The target was a DUF4177 domain-containing protein from Cystobacterineae.

Target sequence: MAPRRFEYRLVQSQEGRVTFVNGHWAGRVPIEEASRSTKPFESCLSVVDWLQTEGQQGWELVSATVEAAGGQNLTRLYLKRELG

Starting antibody Fv, numbered sequentially along each chain: VH: EVQLVQSGAEVKKPGSSVKVSCKASGYNFSAYAISWVRQAPGQGLEWMGVIVTFLGIINYAQKFQGRVTITADESTSTAYMELSSLRSEDTAVYYCARVPVGPDEEDTYWGQGTLVTVSS VL: NFMLTQPHSVSESPGKTVTISCTRSSGSVELYGVQWYQQRPGSAPTTVIYENNKRSSGVPDRFSGSIDSSSNSASLTISGLKTEDEADYYCQSSDFLNITAVFGGGTKLTVL

This is the structural model for those sequences.
Amino acid sequence: MAPRRFEYRLVQSQEGRVTFVNGHWAGRVPIEEASRSTKPFESCLSVVDWLQTEGQQGWELVSATVEAAGGQNLTRLYLKRELG
Amino acid sequence: EVQLVQSGAEVKKPGSSVKVSCKASGYNFSAYAISWVRQAPGQGLEWMGVIVTFLGIINYAQKFQGRVTITADESTSTAYMELSSLRSEDTAVYYCARVPVGPDEEDTYWGQGTLVTVSS
Amino acid sequence: NFMLTQPHSVSESPGKTVTISCTRSSGSVELYGVQWYQQRPGSAPTTVIYENNKRSSGVPDRFSGSIDSSSNSASLTISGLKTEDEADYYCQSSDFLNITAVFGGGTKLTVL
């Protein structure tokens, strides 16, 4: 029996919103525009909405960790999807 | 063009503090990270910390936690690194660098370096 | 926390090929990526390779970067060595989005 194979994705969230996926900005407006806004994460999906969307594409949440950085909590999400 | 211009060399006494500035131009300052890296004479590169203003992120290497403070002034596009309780082993060239935050990034851009000499 | 391990020095003759290794102690090198910097005496570092294998603007195509997931390492390869390639070379990797970064100890390249 051949081993099951997976691809993995690293996700960062801040203030309950998905900001980066594999280091790529995940907001619906360009990062340059977001960086000038008083609400820079407004175009980012909530973590729950993002997980629902990606789950339809086969992505499964494996683990989440929280790291403090500069007085903020950064949540990192580790996802997998089966290849094939 | 992206430029990072640092403040001039400093000579400091042990126990004092130093604050090095890094003026950025040629890009949207708030959208990019500024890291601070030092190099003691004859030694390798040593990462000290980073600031990314629009993400609200400031992070320090464990070795410098408690002695280093990194700040930024968006209105002047200037980052600062302050190192307190200086010792002779803090003698080094201090660099600021603009580093990528996400996939739109190409390269790291380096400032010219600031020599800080700590002598008794 | 993680470490990046580089050989202290490497040497090779002009026209030949040299490879400088960079091994990451924990966390996947493939996942977090590697940058390579060149530093000549008295100068600030300059980027040679970013995102594992992309050459910085103005860097000759004889410089290349690669990743080996099985050994959790990156490599900088310089073919057609020239005397001007003699410098210190540093690898750098991060934890995520360059929020935490680590440099290797550096490798002195001598072209004999």

The structures and binding outcomes below are all computed predictions, with no experimental measurements behind them.

## Trial 1: VL N98L

VL N98, in CDR-L3, had no consistent contact with the target. Its replacement with leucine improved predicted binding and was carried forward. The leucine lay against target F20, and VL I99 reached target L74, although VH N28 lost its hydrogen bond to target E32. Covering an aromatic ring with a nonpolar side chain probably accounted for the gain.

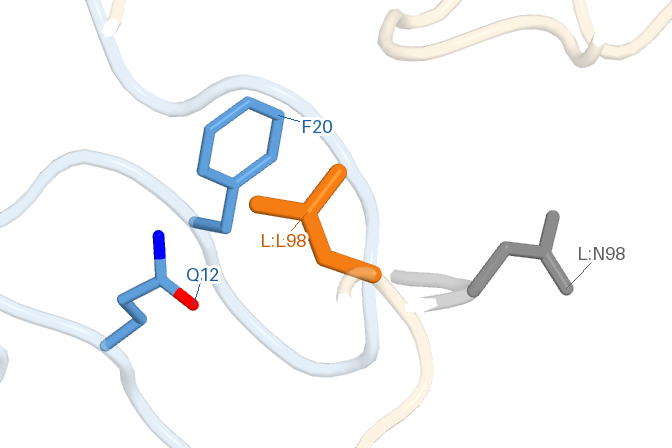
VL N98L near target Q12 and F20, with the old side chain in gray overlaid on the new pose, the new one in orange and target residues in blue. These views use one predicted model apiece and draw its polar contacts as dashes; only those that persist from model to model count as bonds in the text.

## Trial 2: VH L55Y

Tyrosine replaced VH L55 of CDR-H2, which rested against target F20 and F41 and hydrogen-bonded through its backbone to target Q14. The variant was a far poorer predicted binder than the best design so far. No reliable bound arrangement emerged, so a poor fit of the larger, more polar ring could only be suspected.

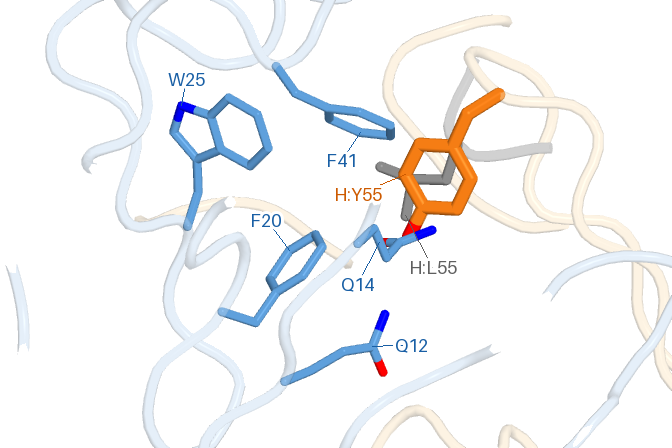
VH L55Y with target Q14, F20, W25 and F41.

## Trial 3: VL L31M

VL L31, a CDR-L1 residue touching target L10, became methionine. Predicted binding was essentially unchanged, and leucine stayed. Methionine kept the contact while nearby CDR-L3 contacts shifted, suggesting that either nonpolar side chain could serve.

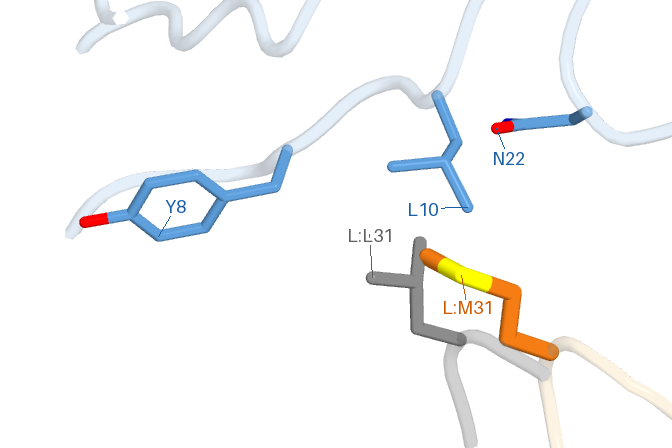
VL L31M beside target Y8, L10 and N22.

## Trial 4: VL L31I

The same leucine against target L10 was changed to isoleucine. The replacement was predicted to be tolerated but was not adopted. Isoleucine only grazed target L10 and N22, so close packing here appeared dispensable.

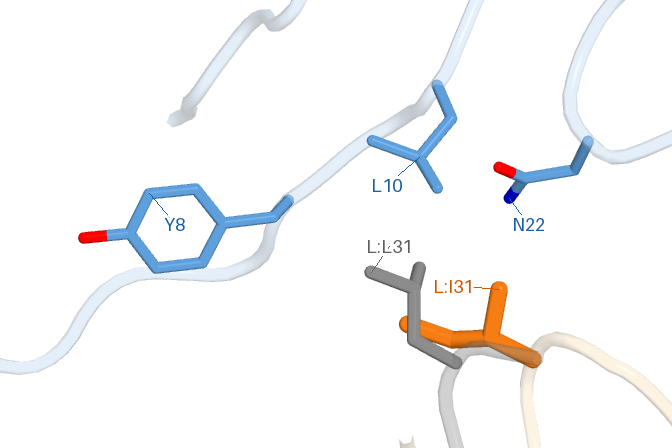
VL L31I beside target Y8, L10 and N22.

## Trial 5: VH F54K

Lysine replaced VH F54, the CDR-H2 ring nestled among target W25, I31, S35 and P40. By the model, this design was much less likely to bind. It could not be placed on the target with confidence. Trading an aromatic ring for a charge in a largely nonpolar patch was the likely cause.

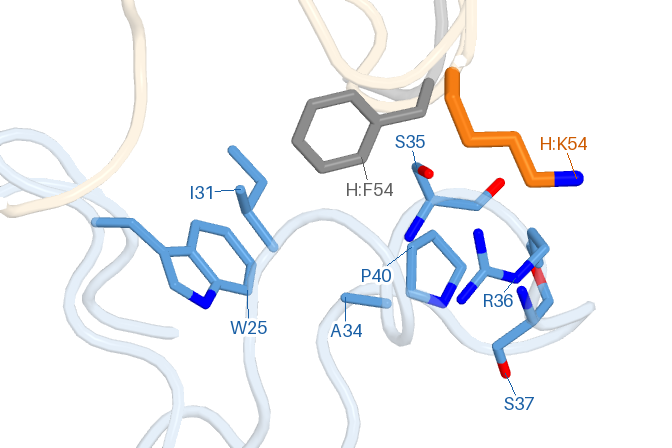
VH F54K among target W25, I31, S35 and P40.

## Trial 6: VL F96Q

VL F96 of CDR-L3, lying against target Q12 and R76, was changed to glutamine. Predicted binding was reduced. Glutamine formed a hydrogen bond to target E67, which apparently did not make up for the ring's broad packing surface.

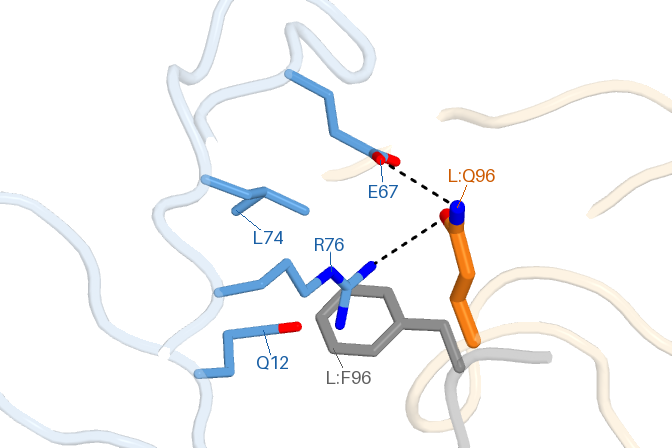
VL F96Q with target Q12, E67 and R76.

## Trial 7: VH G102S

Serine replaced VH G102, a CDR-H3 residue with no regular target partner. This was predicted to be advantageous and joined the best design so far. Serine brushed target G23, H24, W25 and I31, and VH N28 regained its hydrogen bond to target E32. The small side chain may have filled a little space or steadied the loop.

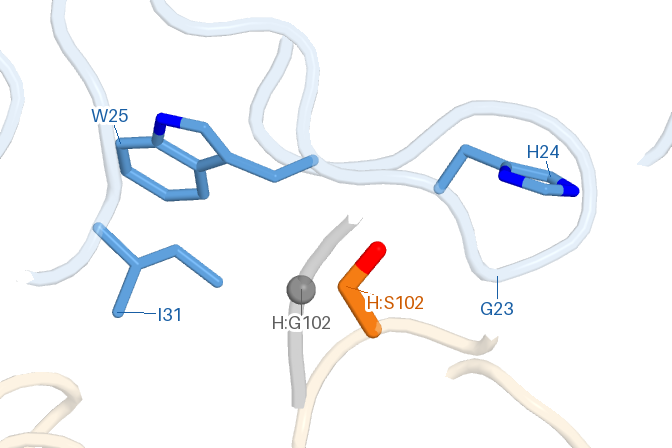
VH G102S near target G23, H24, W25 and I31.

## Trial 8: VH N28T

VH N28 of CDR-H1, hydrogen-bonded to target E32 and S35, became threonine. Predicted binding stayed about level, and asparagine was retained. Threonine bonded to and leaned on target E32, while VH S30 picked up a hydrogen bond to the backbone of target S35, plausibly offsetting the lost one.

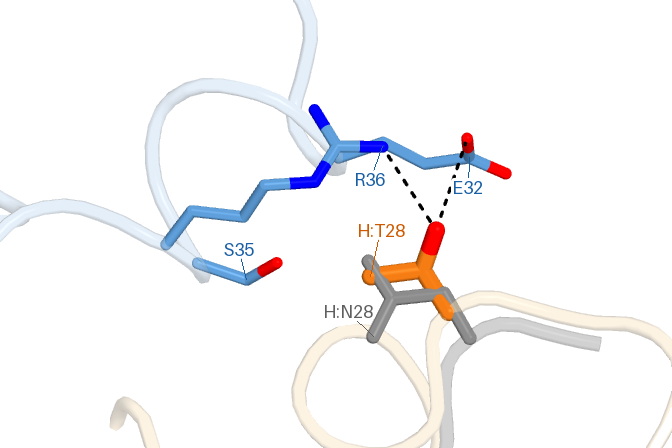
VH N28T with target E32, S35 and R36.

## Trial 9: VH E105Q

VH E105 in CDR-H3 lacked a persistent target contact and was changed to glutamine. The result was a better predicted binder and was carried forward. Glutamine lightly touched target I31, and VH S102 gained a hydrogen bond to the backbone of target W25. Removing a negative charge may have eased the approach to target I31 and the acidic E32.

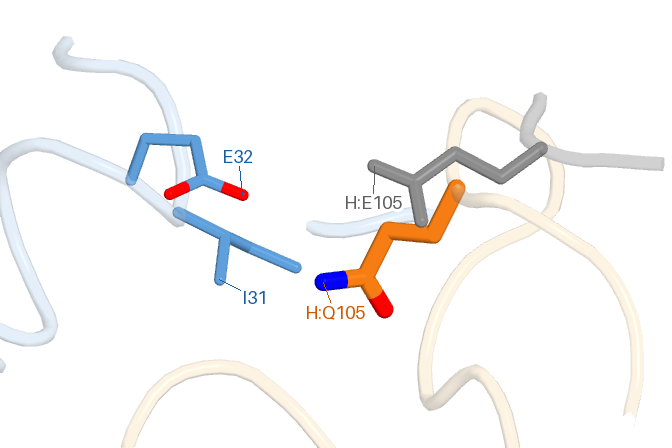
VH E105Q near target I31 and E32.

## Trial 10: VH S102L

Leucine replaced VH S102, which now hydrogen-bonded to the backbone of target W25. Predicted binding was sharply reduced, and the model found no dependable pose. Leucine cannot make that side-chain bond, but neither could glycine, so excess bulk probably contributed.

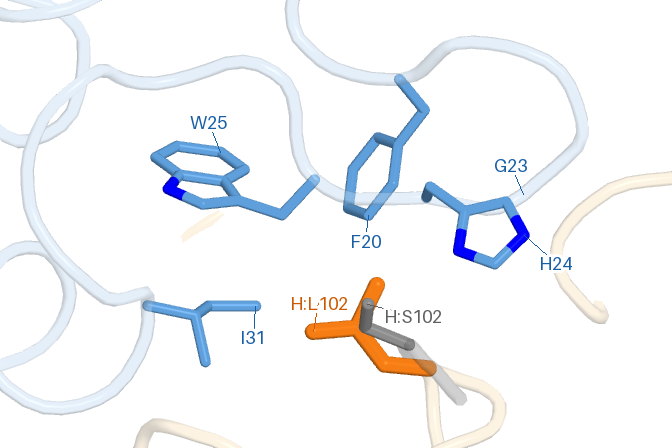
VH S102L with target G23, H24, W25 and I31.

## Trial 11: VH I57S

VH I57, in CDR-H2 and in contact with target L74, became serine. The variant was less likely to bind, by the model. Serine made no lasting target contact, presumably because it was too short and polar to cover this spot.

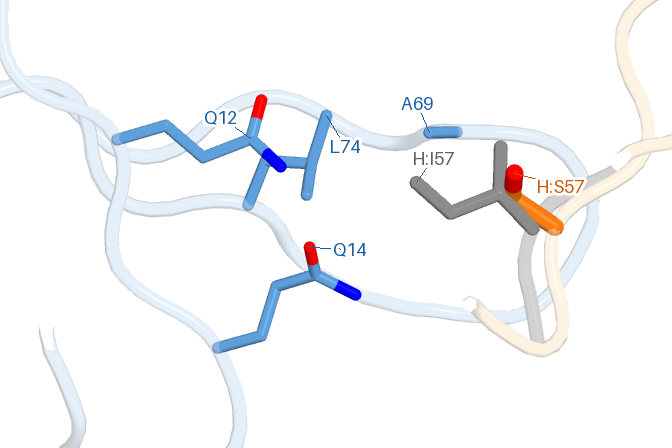
VH I57S near target Q12, Q14, A69 and L74.

## Trial 12: VH L55W

Tryptophan replaced VH L55, which contacted target F20 and F41 and bonded to target Q14. This was predicted to be severely damaging. The ring still met both phenylalanines, but the backbone hydrogen bond moved to target Q72, and VH S102 lost its bond to target W25. As with tyrosine, the side chain seemed too large to fit without disturbing its surroundings.

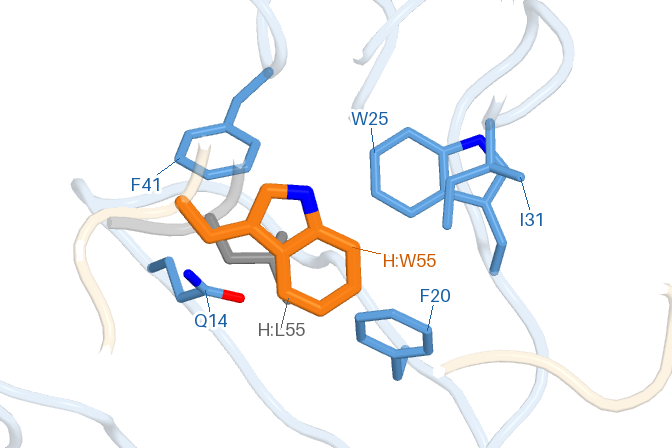
VH L55W among target Q14, F20, W25 and F41.

## Trial 13: VL I99W

VL I99 of CDR-L3, resting on target L74, was changed to tryptophan. Predicted binding improved, making this the best design so far. Tryptophan lay against target Q12 and F20 and hydrogen-bonded to that glutamine, while VL F96 left target Q12 and R76. An indole offers both a broad face and a hydrogen-bond donor, which likely suited this mixed surface.

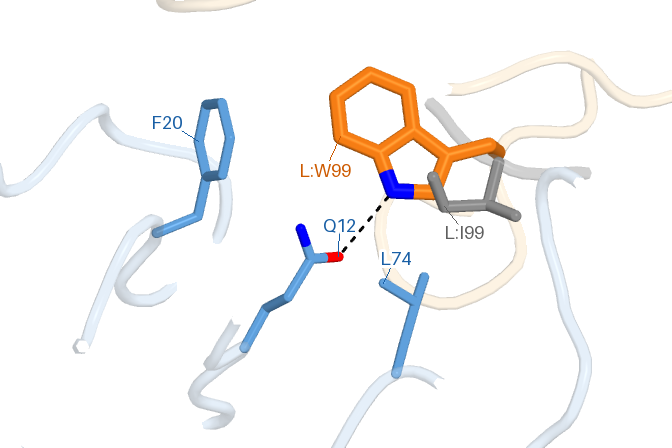
VL I99W with target Q12, F20 and L74.

## Trial 14: VH Y32L

Leucine replaced VH Y32, a CDR-H1 residue in marginal contact with target E32. The variant was a much poorer predicted binder. Leucine did not engage the target, and hydrogen bonds from VH N28 to target E32 and VH S102 to target W25 disappeared, though VH D104 gained one to target H24. Tyrosine's own contact did not explain so large an effect; it may have supported the neighboring loops.

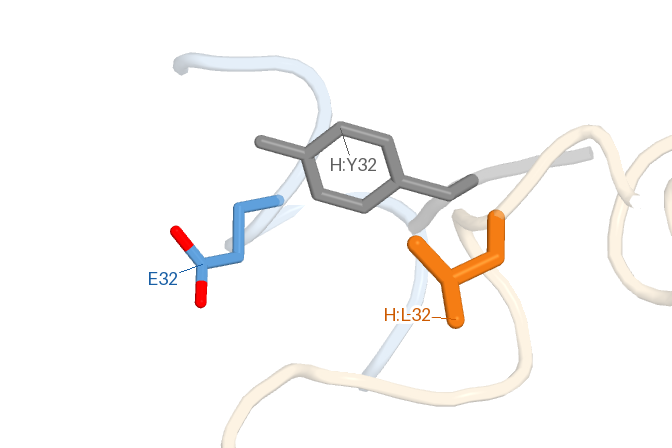
VH Y32L beside target E32.

## Trial 15: VH A31S

VH A31 of CDR-H1, which skimmed target I31, E32 and S35, became serine. The change was predicted to be tolerated, with no clear gain, so alanine stayed. Serine hydrogen-bonded to target E32 as VH N28 lost its bond to that residue's backbone, perhaps an even trade.

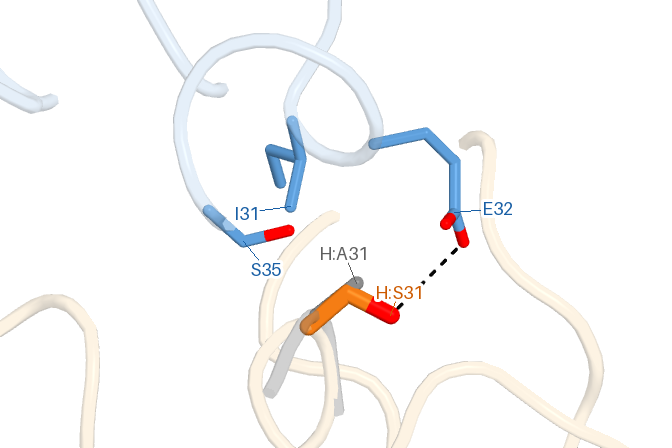
VH A31S near target I31, E32 and S35.

## Trial 16: VH L55S

Serine replaced VH L55, which touched target F20 and F41 and now made backbone hydrogen bonds to target Q14 and Q72. Predicted binding was greatly reduced. Of these target partners, serine kept only Q14 and F41, and the backbone bond between VH I58 and target G70 was lost. Together with the aromatic variants, this pointed to a need for a nonpolar side chain of about leucine's size.

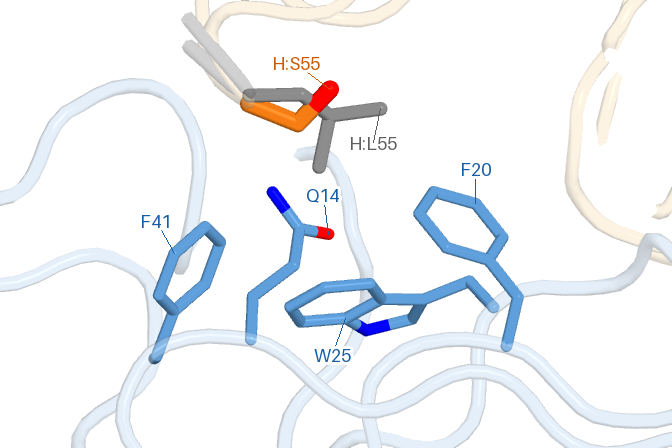
VH L55S with target Q14, F20, W25 and F41.

## Trial 17: VH I57F

VH I57, by now only glancing off target Q12 and Q14, was changed to phenylalanine. The model rated this design less likely to bind. The ring reached target A69 and L74, but VL L31 lost contact with target L10 and N22, and VL W99 lost its hydrogen bond to target Q12. The added bulk may have shifted VL, leaving isoleucine a better fit than either serine or phenylalanine.

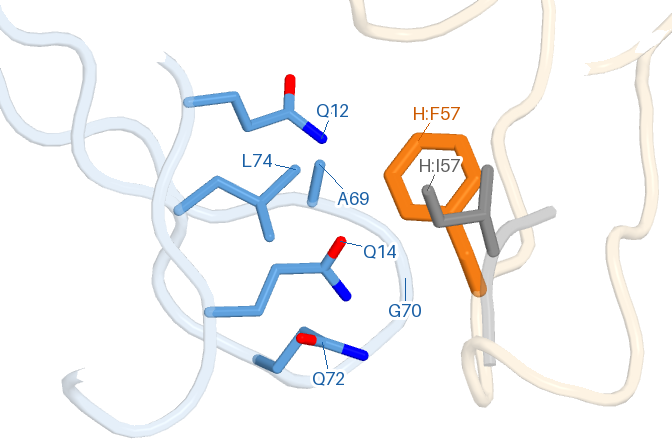
VH I57F near target Q12, Q14, A69 and L74.

## The best design and what the target favors

The best design overall carried VH G102S+E105Q and VL N98L+I99W. It was a far better predicted binder than the start, with a confidently modelled interface.

Final sequence: VH: EVQLVQSGAEVKKPGSSVKVSCKASGYNFSAYAISWVRQAPGQGLEWMGVIVTFLGIINYAQKFQGRVTITADESTSTAYMELSSLRSEDTAVYYCARVPVSPDQEDTYWGQGTLVTVSS VL: NFMLTQPHSVSESPGKTVTISCTRSSGSVELYGVQWYQQRPGSAPTTVIYENNKRSSGVPDRFSGSIDSSSNSASLTISGLKTEDEADYYCQSSDFLLWTAVFGGGTKLTVL

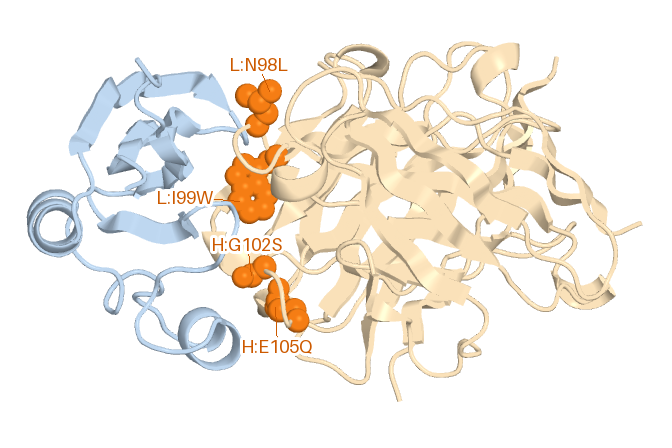
The final complex, with the target in pale blue, the binder in pale orange and side chains that differ from the start as orange spheres.

The predictions favored a nonpolar core in CDR-H2: an aromatic ring at VH 54 against target W25, I31 and S35, and leucine at VH 55 against target F20 and F41. Medium-sized isoleucine suited VH 57, beside the backbone bond from VH I58 to target G70. In CDR-H3, they favored a small hydrogen-bonding residue at VH 102 for the backbone of target W25, and neutral glutamine at VH 105 beside target I31.

In CDR-L3, the preference was for large hydrophobic residues: leucine at VL 98, tryptophan at VL 99 on target Q12 and F20, and phenylalanine at VL 96, which ended against target L10, N22 and G23. VL L97 contacted target L10, R76 and Y78 but was never varied. VL 31, VH 28 and VH 31 accepted conservative replacements.

The predictions argued against lysine at VH 54, aromatic residues or serine at VH 55 and 57, bulk at VH 102, glutamine at VL 96, and leucine in place of VH Y32, even though that tyrosine scarcely met the target.